The starting design was a nanobody of 125 residues, set against a CENP-V/GFA domain-containing protein. All structures and outcomes here were computed: binding effects were predicted by evaluating modelled interfaces, not measured.

Target sequence: MSTTEKSYICSCHCGAVKAECLLPDAITVQECNCSMCQKLGFQHIIVPTSRFRLIQGADAITTYTFNTGVAKHTFCSRCGVKPFYTPRSNPDGFSVNLRCLETRPPRVTLEPFDGQNWEQHADSLRHLSE

Starting nanobody: QVQLVESGGGVVQPGRSLRLSCAASGSTSDINAMGWYRQAPGKQRELVASIHIYLGLENYADSVKGRFTISRDNSKNTMYLQMNSLKPEDTAVYYCYAIVRSTRGGRLISGKRYWGQGTQVTVSS

The predicted pose of the binder on its target:
Amino acid sequence: MSTTEKSYICSCHCGAVKAECLLPDAITVQECNCSMCQKLGFQHIIVPTSRFRLIQGADAITTYTFNTGVAKHTFCSRCGVKPFYTPRSNPDGFSVNLRCLETRPPRVTLEPFDGQNWEQHADSLRHLSE
Amino acid sequence: QVQLVESGGGVVQPGRSLRLSCAASGSTSDINAMGWYRQAPGKQRELVASIHIYLGLENYADSVKGRFTISRDNSKNTMYLQMNSLKPEDTAVYYCYAIVRSTRGGRLISGKRYWGQGTQVTVSS
Repeated sequence: MSTTEKSYICSCHCGAVKAECLLPDAITVQECNCSMCQKLGFQHIIVPTSRFRLIQGADAITTYTFNTGVAKHTFCSRCGVKPFYTPRSNPDGFSVNLRCLETRPPRVTLEPFDGQNWEQHADSLRHLSE
Repeated sequence: QVQLVESGGGVVQPGRSLRLSCAASGSTSDINAMGWYRQAPGKQRELVASIHIYLGLENYADSVKGRFTISRDNSKNTMYLQMNSLKPEDTAVYYCYAIVRSTRGGRLISGKRYWGQGTQVTVSS
């Protein structure tokens, strides 16, 4: 059983936005049922900022906010894909979309997250960006 | 190595303002994010605000949004927290932090969070 982290590349469709994250061989992915996540089919890998690096595309990112503005939804301005963002649950980290990883860790566990009842559940995710 | 020095804490009345500063020195070119945490007595340390250097994104805790503003002077490697409309609930030790990333061969190999010593902010009625 390995706890060694490896580098994984996350990208939009056109390649203008690329990021890198350090992930272990086994990851837990959150599937949120909130309105934004349902429209996107976003599968959340939550990582701390220390395990995330923007490789390219800072100038090709459009940022969308709504409601409280705590979450910063970062889309590629050219192709519209959202490869990562700063979620409301973990504003000091990033959520990386599993669907946007160019390769995946070998062991992935999907867990539902009830984002429609945010206030009841958000604390369960806090440790993932620490 | 990165060193962080906070300043600007103090005792103020509710409704007043304070501006915290955090000066970074050392290997500052590898800083990719900076921000502020706070810790009140008997509570866990919580994020107050952060700024991602290359993304240009500012993030705030719900409890301070609209009242606090984070900013950075890139030429001085100094980050600020403007705290307006202060409340007794804002009383805490405020800690500056920075995220420094290391790469090898163009790939991320590690990231490290550095902390300042903290500065006390007390809002008393």

Numbering runs sequentially along each chain, without an antibody numbering scheme. The nanobody's CDR3 lay along the target's T49–R53 stretch, with L108 also reaching target E20 and L22. CDR2 met the target's L54, K72, F84 and F94. The framework joined in too: Y37 hydrogen-bonded to target D92, L47 rested against target P91 and D92, and D62 formed a salt bridge with target R88. This design was the first lead, and every mutation below was in the nanobody.

## Trial 1: N59Q and G111H

N59, in CDR2, touched target K72 and hydrogen-bonded to the backbone of P91, while G111, in CDR3, bonded through its backbone to target R51. With both replaced, the design ranked worse and was dropped. Its placement on the target was uncertain. Either larger side chain may have crowded a close contact.

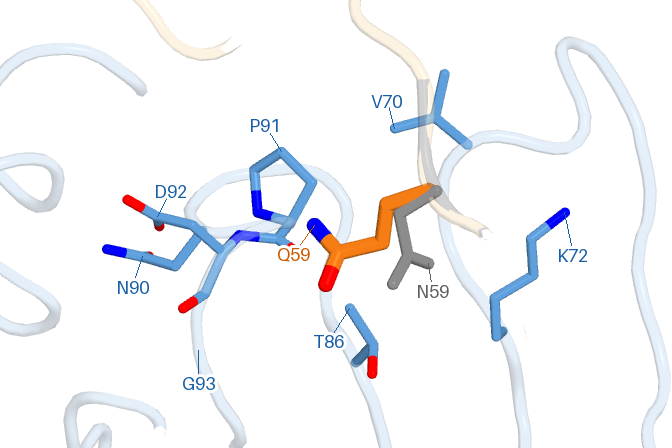
N59Q laid onto the earlier design's pose near target K72, T86 and P91, with the old side chain gray, the new one orange and target residues blue. Here and below, any dashes link polar atoms that lie close in one sampled model; some don't hold up in repeat predictions, and the text doesn't count them.

## Trial 2: N32Q

N32, in CDR1, had no consistent contact with the target. On changing it to glutamine, predicted affinity rose, and the variant became the current lead. Q32 hydrogen-bonded to the backbone of target T49 and F52, although N59 lost its bond to P91. The extra methylene probably brought the amide within reach.

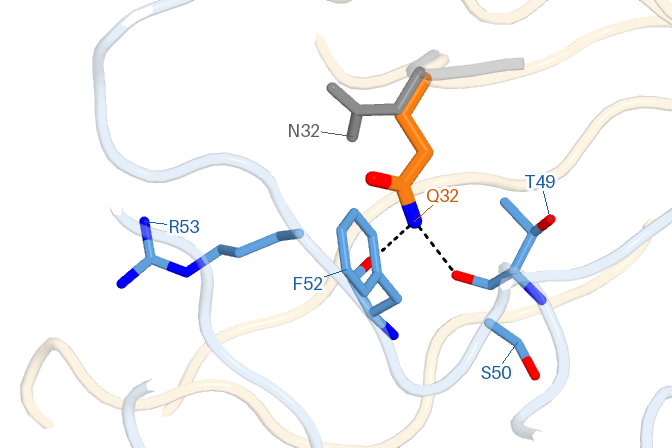
N32Q beside target T49, S50, F52 and R53.

## Trial 3: S110P

S110, in CDR3, only grazed target L22, S50 and R51. Proline left predicted binding about the same and was not kept. P110 sat more firmly against L22 and R51, so the loop apparently tolerated a rigid ring without gaining much from it.

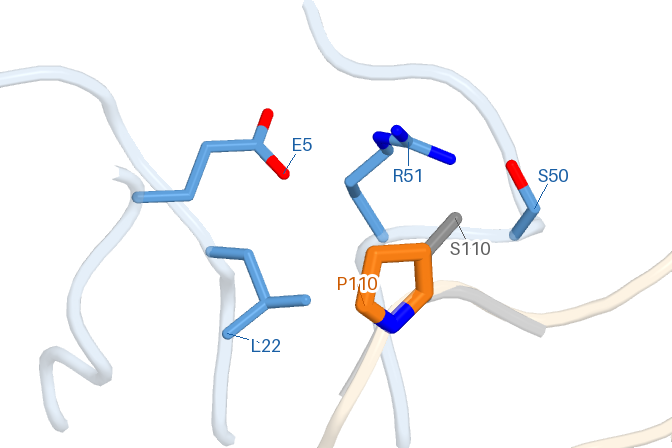
S110P near target L22, S50 and R51.

## Trial 4: Y54F and I99T

Y54, in CDR2, brushed target A58, and I99, in CDR3, lay against target T49 and S50. The double mutant came out far behind in the prediction and was discarded. No reliable binding arrangement emerged. A smaller, more polar threonine may have weakened the packing at 99, but the two mutations could not be separated.

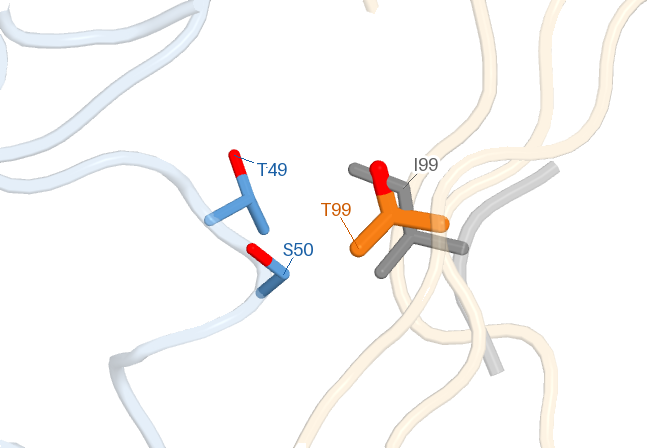
I99T next to target T49 and S50.

## Trial 5: N59Q and G106Q

In the current lead, N59 contacted target T86 and P91, and the backbone of G106, in CDR3, bonded to target R53. Predicted affinity fell sharply, so neither mutation was retained. Again the complex was poorly defined. N59Q had now appeared in two losing variants, which made it suspect, though each had also replaced a glycine that might have been needed for the loop's shape.

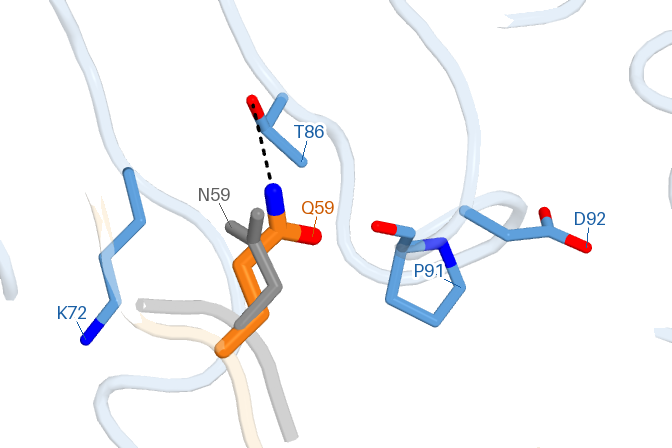
N59Q among target K72, T86, P91 and D92.

## Trial 6: H52Y and L108F

H52, in CDR2, touched target F94. L108 lay across target E20–L22 and R51–R53, with a backbone hydrogen bond to E20. This pair ranked better and became the current lead. Y52 reached target T49 and F52 as well as F94, and bonded to the backbone of target L54. F108 kept most of the leucine's contacts but lost C21 and the hydrogen bond. Larger aromatic rings plausibly covered these surfaces better, though neither could be credited alone.

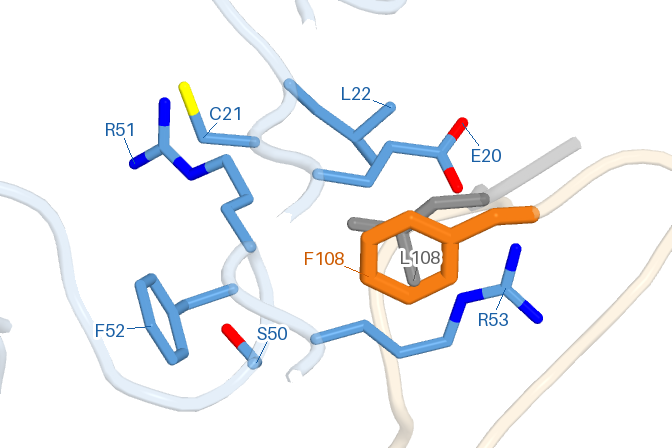
L108F against target E20, L22, R51, F52 and R53.

## Trial 7: Y54V and S110P

Y54 still made only slight contact with target A58, as did S110 with target E5, L22, S50 and R51. Predicted binding was stronger, and both mutations were carried forward. V54 settled against target L54, and P110 against L22 and R51. Proline alone had changed little earlier, hinting that the compact, hydrophobic valine mattered, but that comparison involved a different lead.

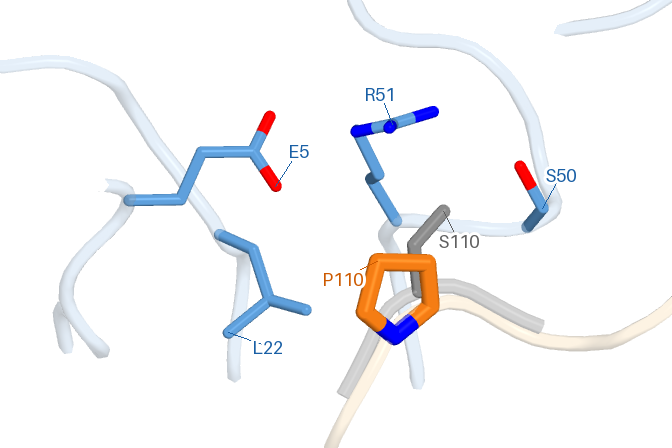
S110P with target E5, L22, S50 and R51.

## Trial 8: Y52D and P110Y

Y52 contacted target T49, F52 and F94 and bonded to the L54 backbone, while P110 leaned on target L22 and R51. The variant ranked far worse and was set aside. It could not be placed with confidence. A carboxylate would probably suit the aromatic patch poorly, and tyrosine may have been too bulky at 110.

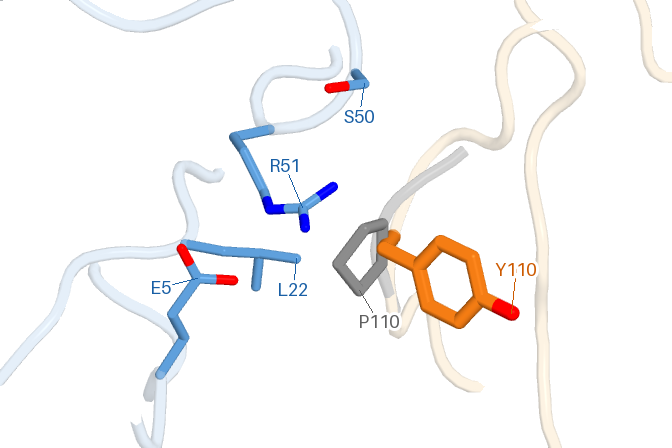
P110Y near target E5, L22, S50 and R51.

## Trial 9: F108D and R113G

F108 covered target E20, L22 and R51–R53, whereas R113, in CDR3, just skimmed target S129. Predicted affinity fell, leaving the current lead in place. D108 formed a salt bridge with R53 but gave up the ring's other contacts, and G113 made no lasting contact. Elsewhere, Y37 lost its bond to target D92. The new charge pair likely could not repay the loss of broad packing, although R113G may have contributed.

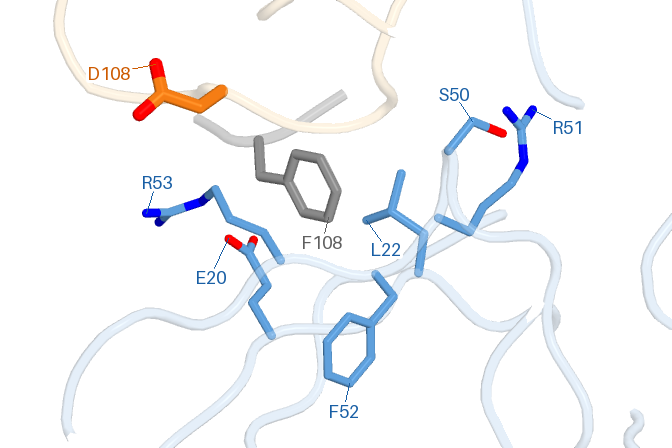
F108D beside target E20, L22, R51, F52 and R53.

## Trial 10: I99V and R113K

I99 rested on target T49 and S50, and R113 lay at the fringe by target S129. The design ranked about level with the current lead and was not adopted. V99 preserved both contacts, while K113 had no persistent partner. A slightly smaller hydrophobic residue seemed sufficient at 99.

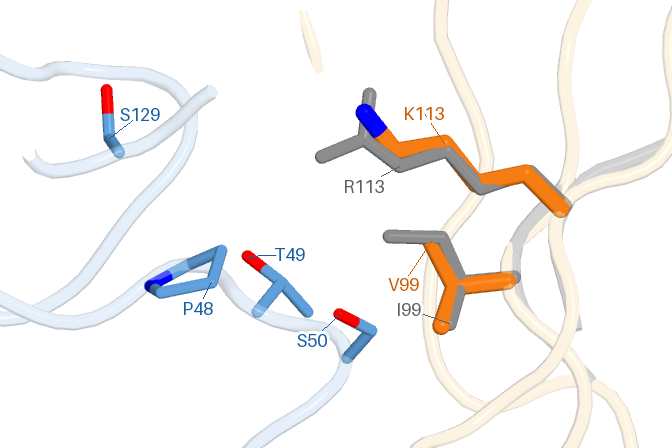
I99V and R113K with target P48, T49, S50 and S129.

## Trial 11: Y52F

This mutation removed the hydroxyl from Y52, which touched target T49, F52 and F94 and bonded to the L54 backbone. Predicted affinity was essentially unchanged, so tyrosine stayed for now. Phenylalanine kept the packing without the hydrogen bond, suggesting that the ring did most of the work.

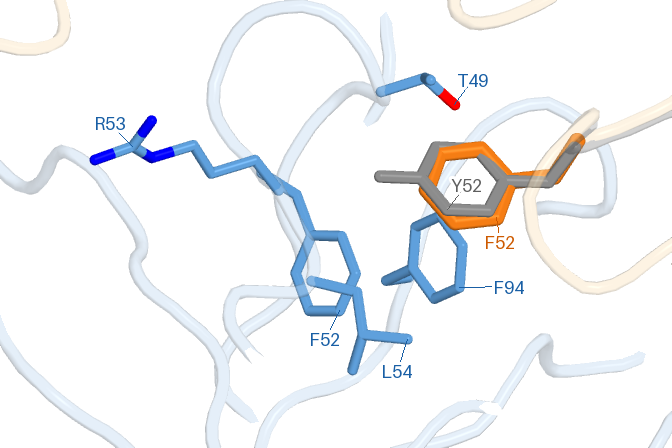
Y52F among target T49, F52, L54 and F94.

## Trial 12: G105N

G105, in CDR3, had no regular partner on the target. Asparagine came out about even in the prediction and was not kept. It found no partner either, consistent with a position outside the interface.

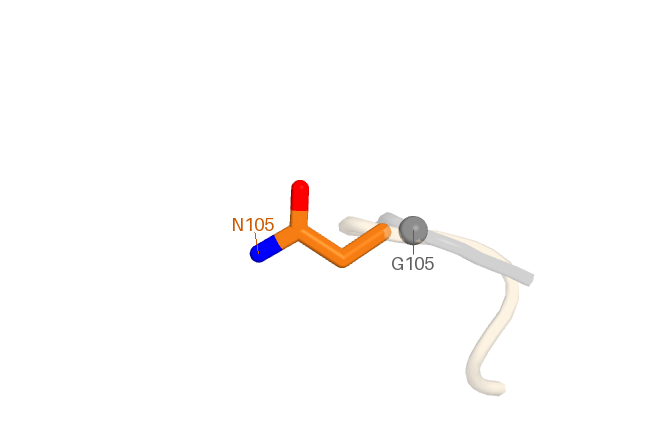
G105N, with no target residue close enough to be drawn.

## Trial 13: Q32R and P110K

Q32 now only lightly touched target T49, F52 and R53, while P110 sat against target L22 and R51. Predicted binding was far weaker, and the variant was dropped. The prediction settled on no trustworthy arrangement. Both mutations added positive charge near a target arginine, so repulsion was a plausible cause, as was their length.

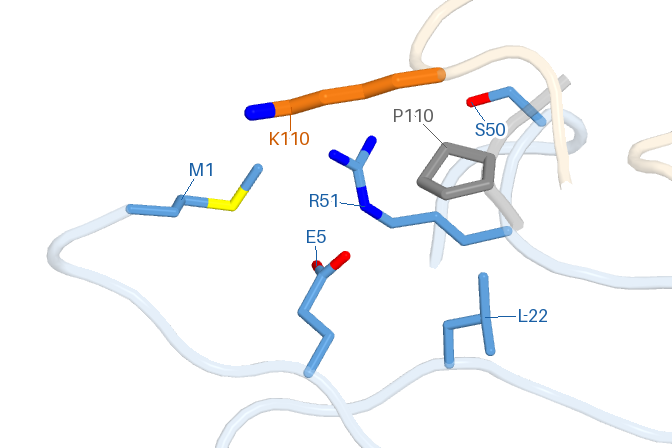
P110K laid onto the earlier design's pose near target E5, L22, S50 and R51.

## Trial 14: Y52F, T103F and R113K

Y52 still lay against target T49, F52 and F94, T103 in CDR3 had no stable contact, and R113 grazed target S129. The triple mutant came out ahead in the prediction and became the current lead. The nanobody's F52 retained the packing, K113 stayed unengaged, and F103 met target R53. Since the other two mutations had appeared in neutral variants, F103 was the likeliest contributor, though it was never tested alone. Aromatic rings often pack well against arginine.

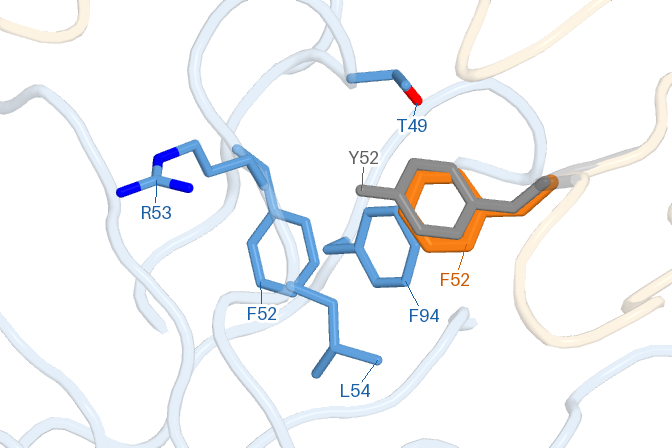
Y52F beside target T49, F52, R53, L54 and F94.

## Trial 15: F52A, I109V and G111D

The nanobody's F52 touched target T49, F52 and F94. In CDR3, I109 brushed target L22 and S50, and G111 shared a backbone-to-backbone hydrogen bond with target S50. Predicted affinity fell steeply, and none of the mutations was kept. The nanobody shifted to a different pose, with none of the new residues in steady contact. Removing the ring or adding a side chain at the close backbone contact could each have caused this.

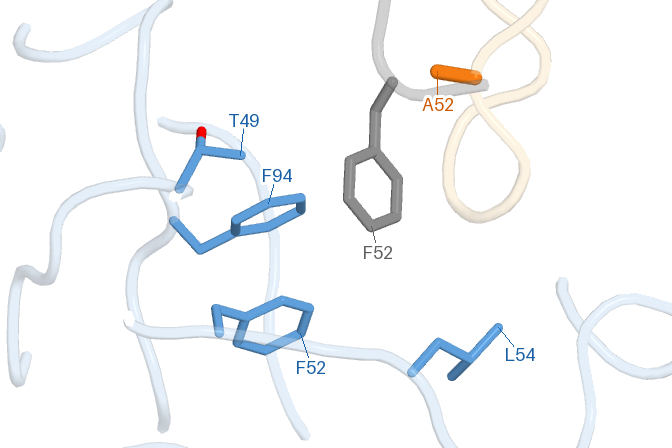
F52A with target T49, F52, L54 and F94.

## Trial 16: S50M

The nanobody's S50, in CDR2, made only glancing contact with target P91. With methionine there, the design ranked better and took over as the current lead. M50 lay against target D92, as did the nanobody's Y37 and F52. The latter also gained target T86 but lost target F52, and V54 left target L54. The longer side chain probably filled space beside the target's P91–D92 loop.

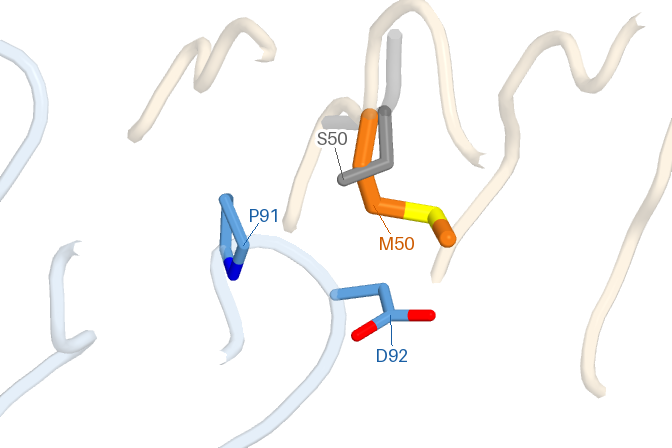
S50M next to target P91 and D92.

## The resulting design

This last lead was the best overall, ranking far better than the start, with a confidently predicted interface. It carried N32Q, S50M, H52F, Y54V, T103F, L108F, S110P and R113K.

Final nanobody: QVQLVESGGGVVQPGRSLRLSCAASGSTSDIQAMGWYRQAPGKQRELVAMIFIVLGLENYADSVKGRFTISRDNSKNTMYLQMNSLKPEDTAVYYCYAIVRSFRGGRFIPGKKYWGQGTQVTVSS

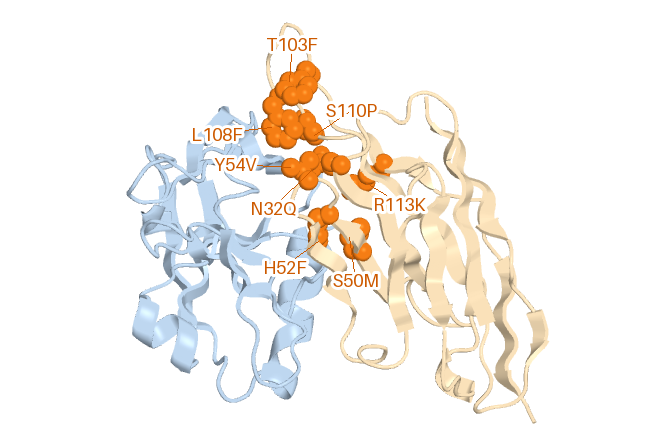
The whole final complex, with the target pale blue, the nanobody pale orange and the side chains that differ from the start as orange spheres.

## What this target wants

The predictions favor broad hydrophobic and aromatic packing. That means an aromatic ring at nanobody position 52 against target T49 and F94, phenylalanine at 108 across target E20, L22 and R51–R53, and probably another ring at 103 against R53. Methionine suits position 50, beside target D92. Isoleucine or valine serves at 99, proline is accommodated at 110, and valine may help at 54. Position 105 and the choice of arginine or lysine at 113 seem to matter little.

They also favor a few well-placed polar groups, notably glutamine at 32 reaching the target backbone. The final interface retained Y37 with target D92, D62 with target R88, N59 with target K72, T86 and P91, and G111 against the backbone of target S50.

The changes to avoid are less certain, because every losing variant combined mutations. The predictions argue against aspartate or alanine at 52, aspartate at 108, threonine at 99, glutamine at 59, and replacing the glycines at 106 and 111. They also discourage tyrosine at 110 and positive charge at 32 or 110, close to the target's R51 and R53.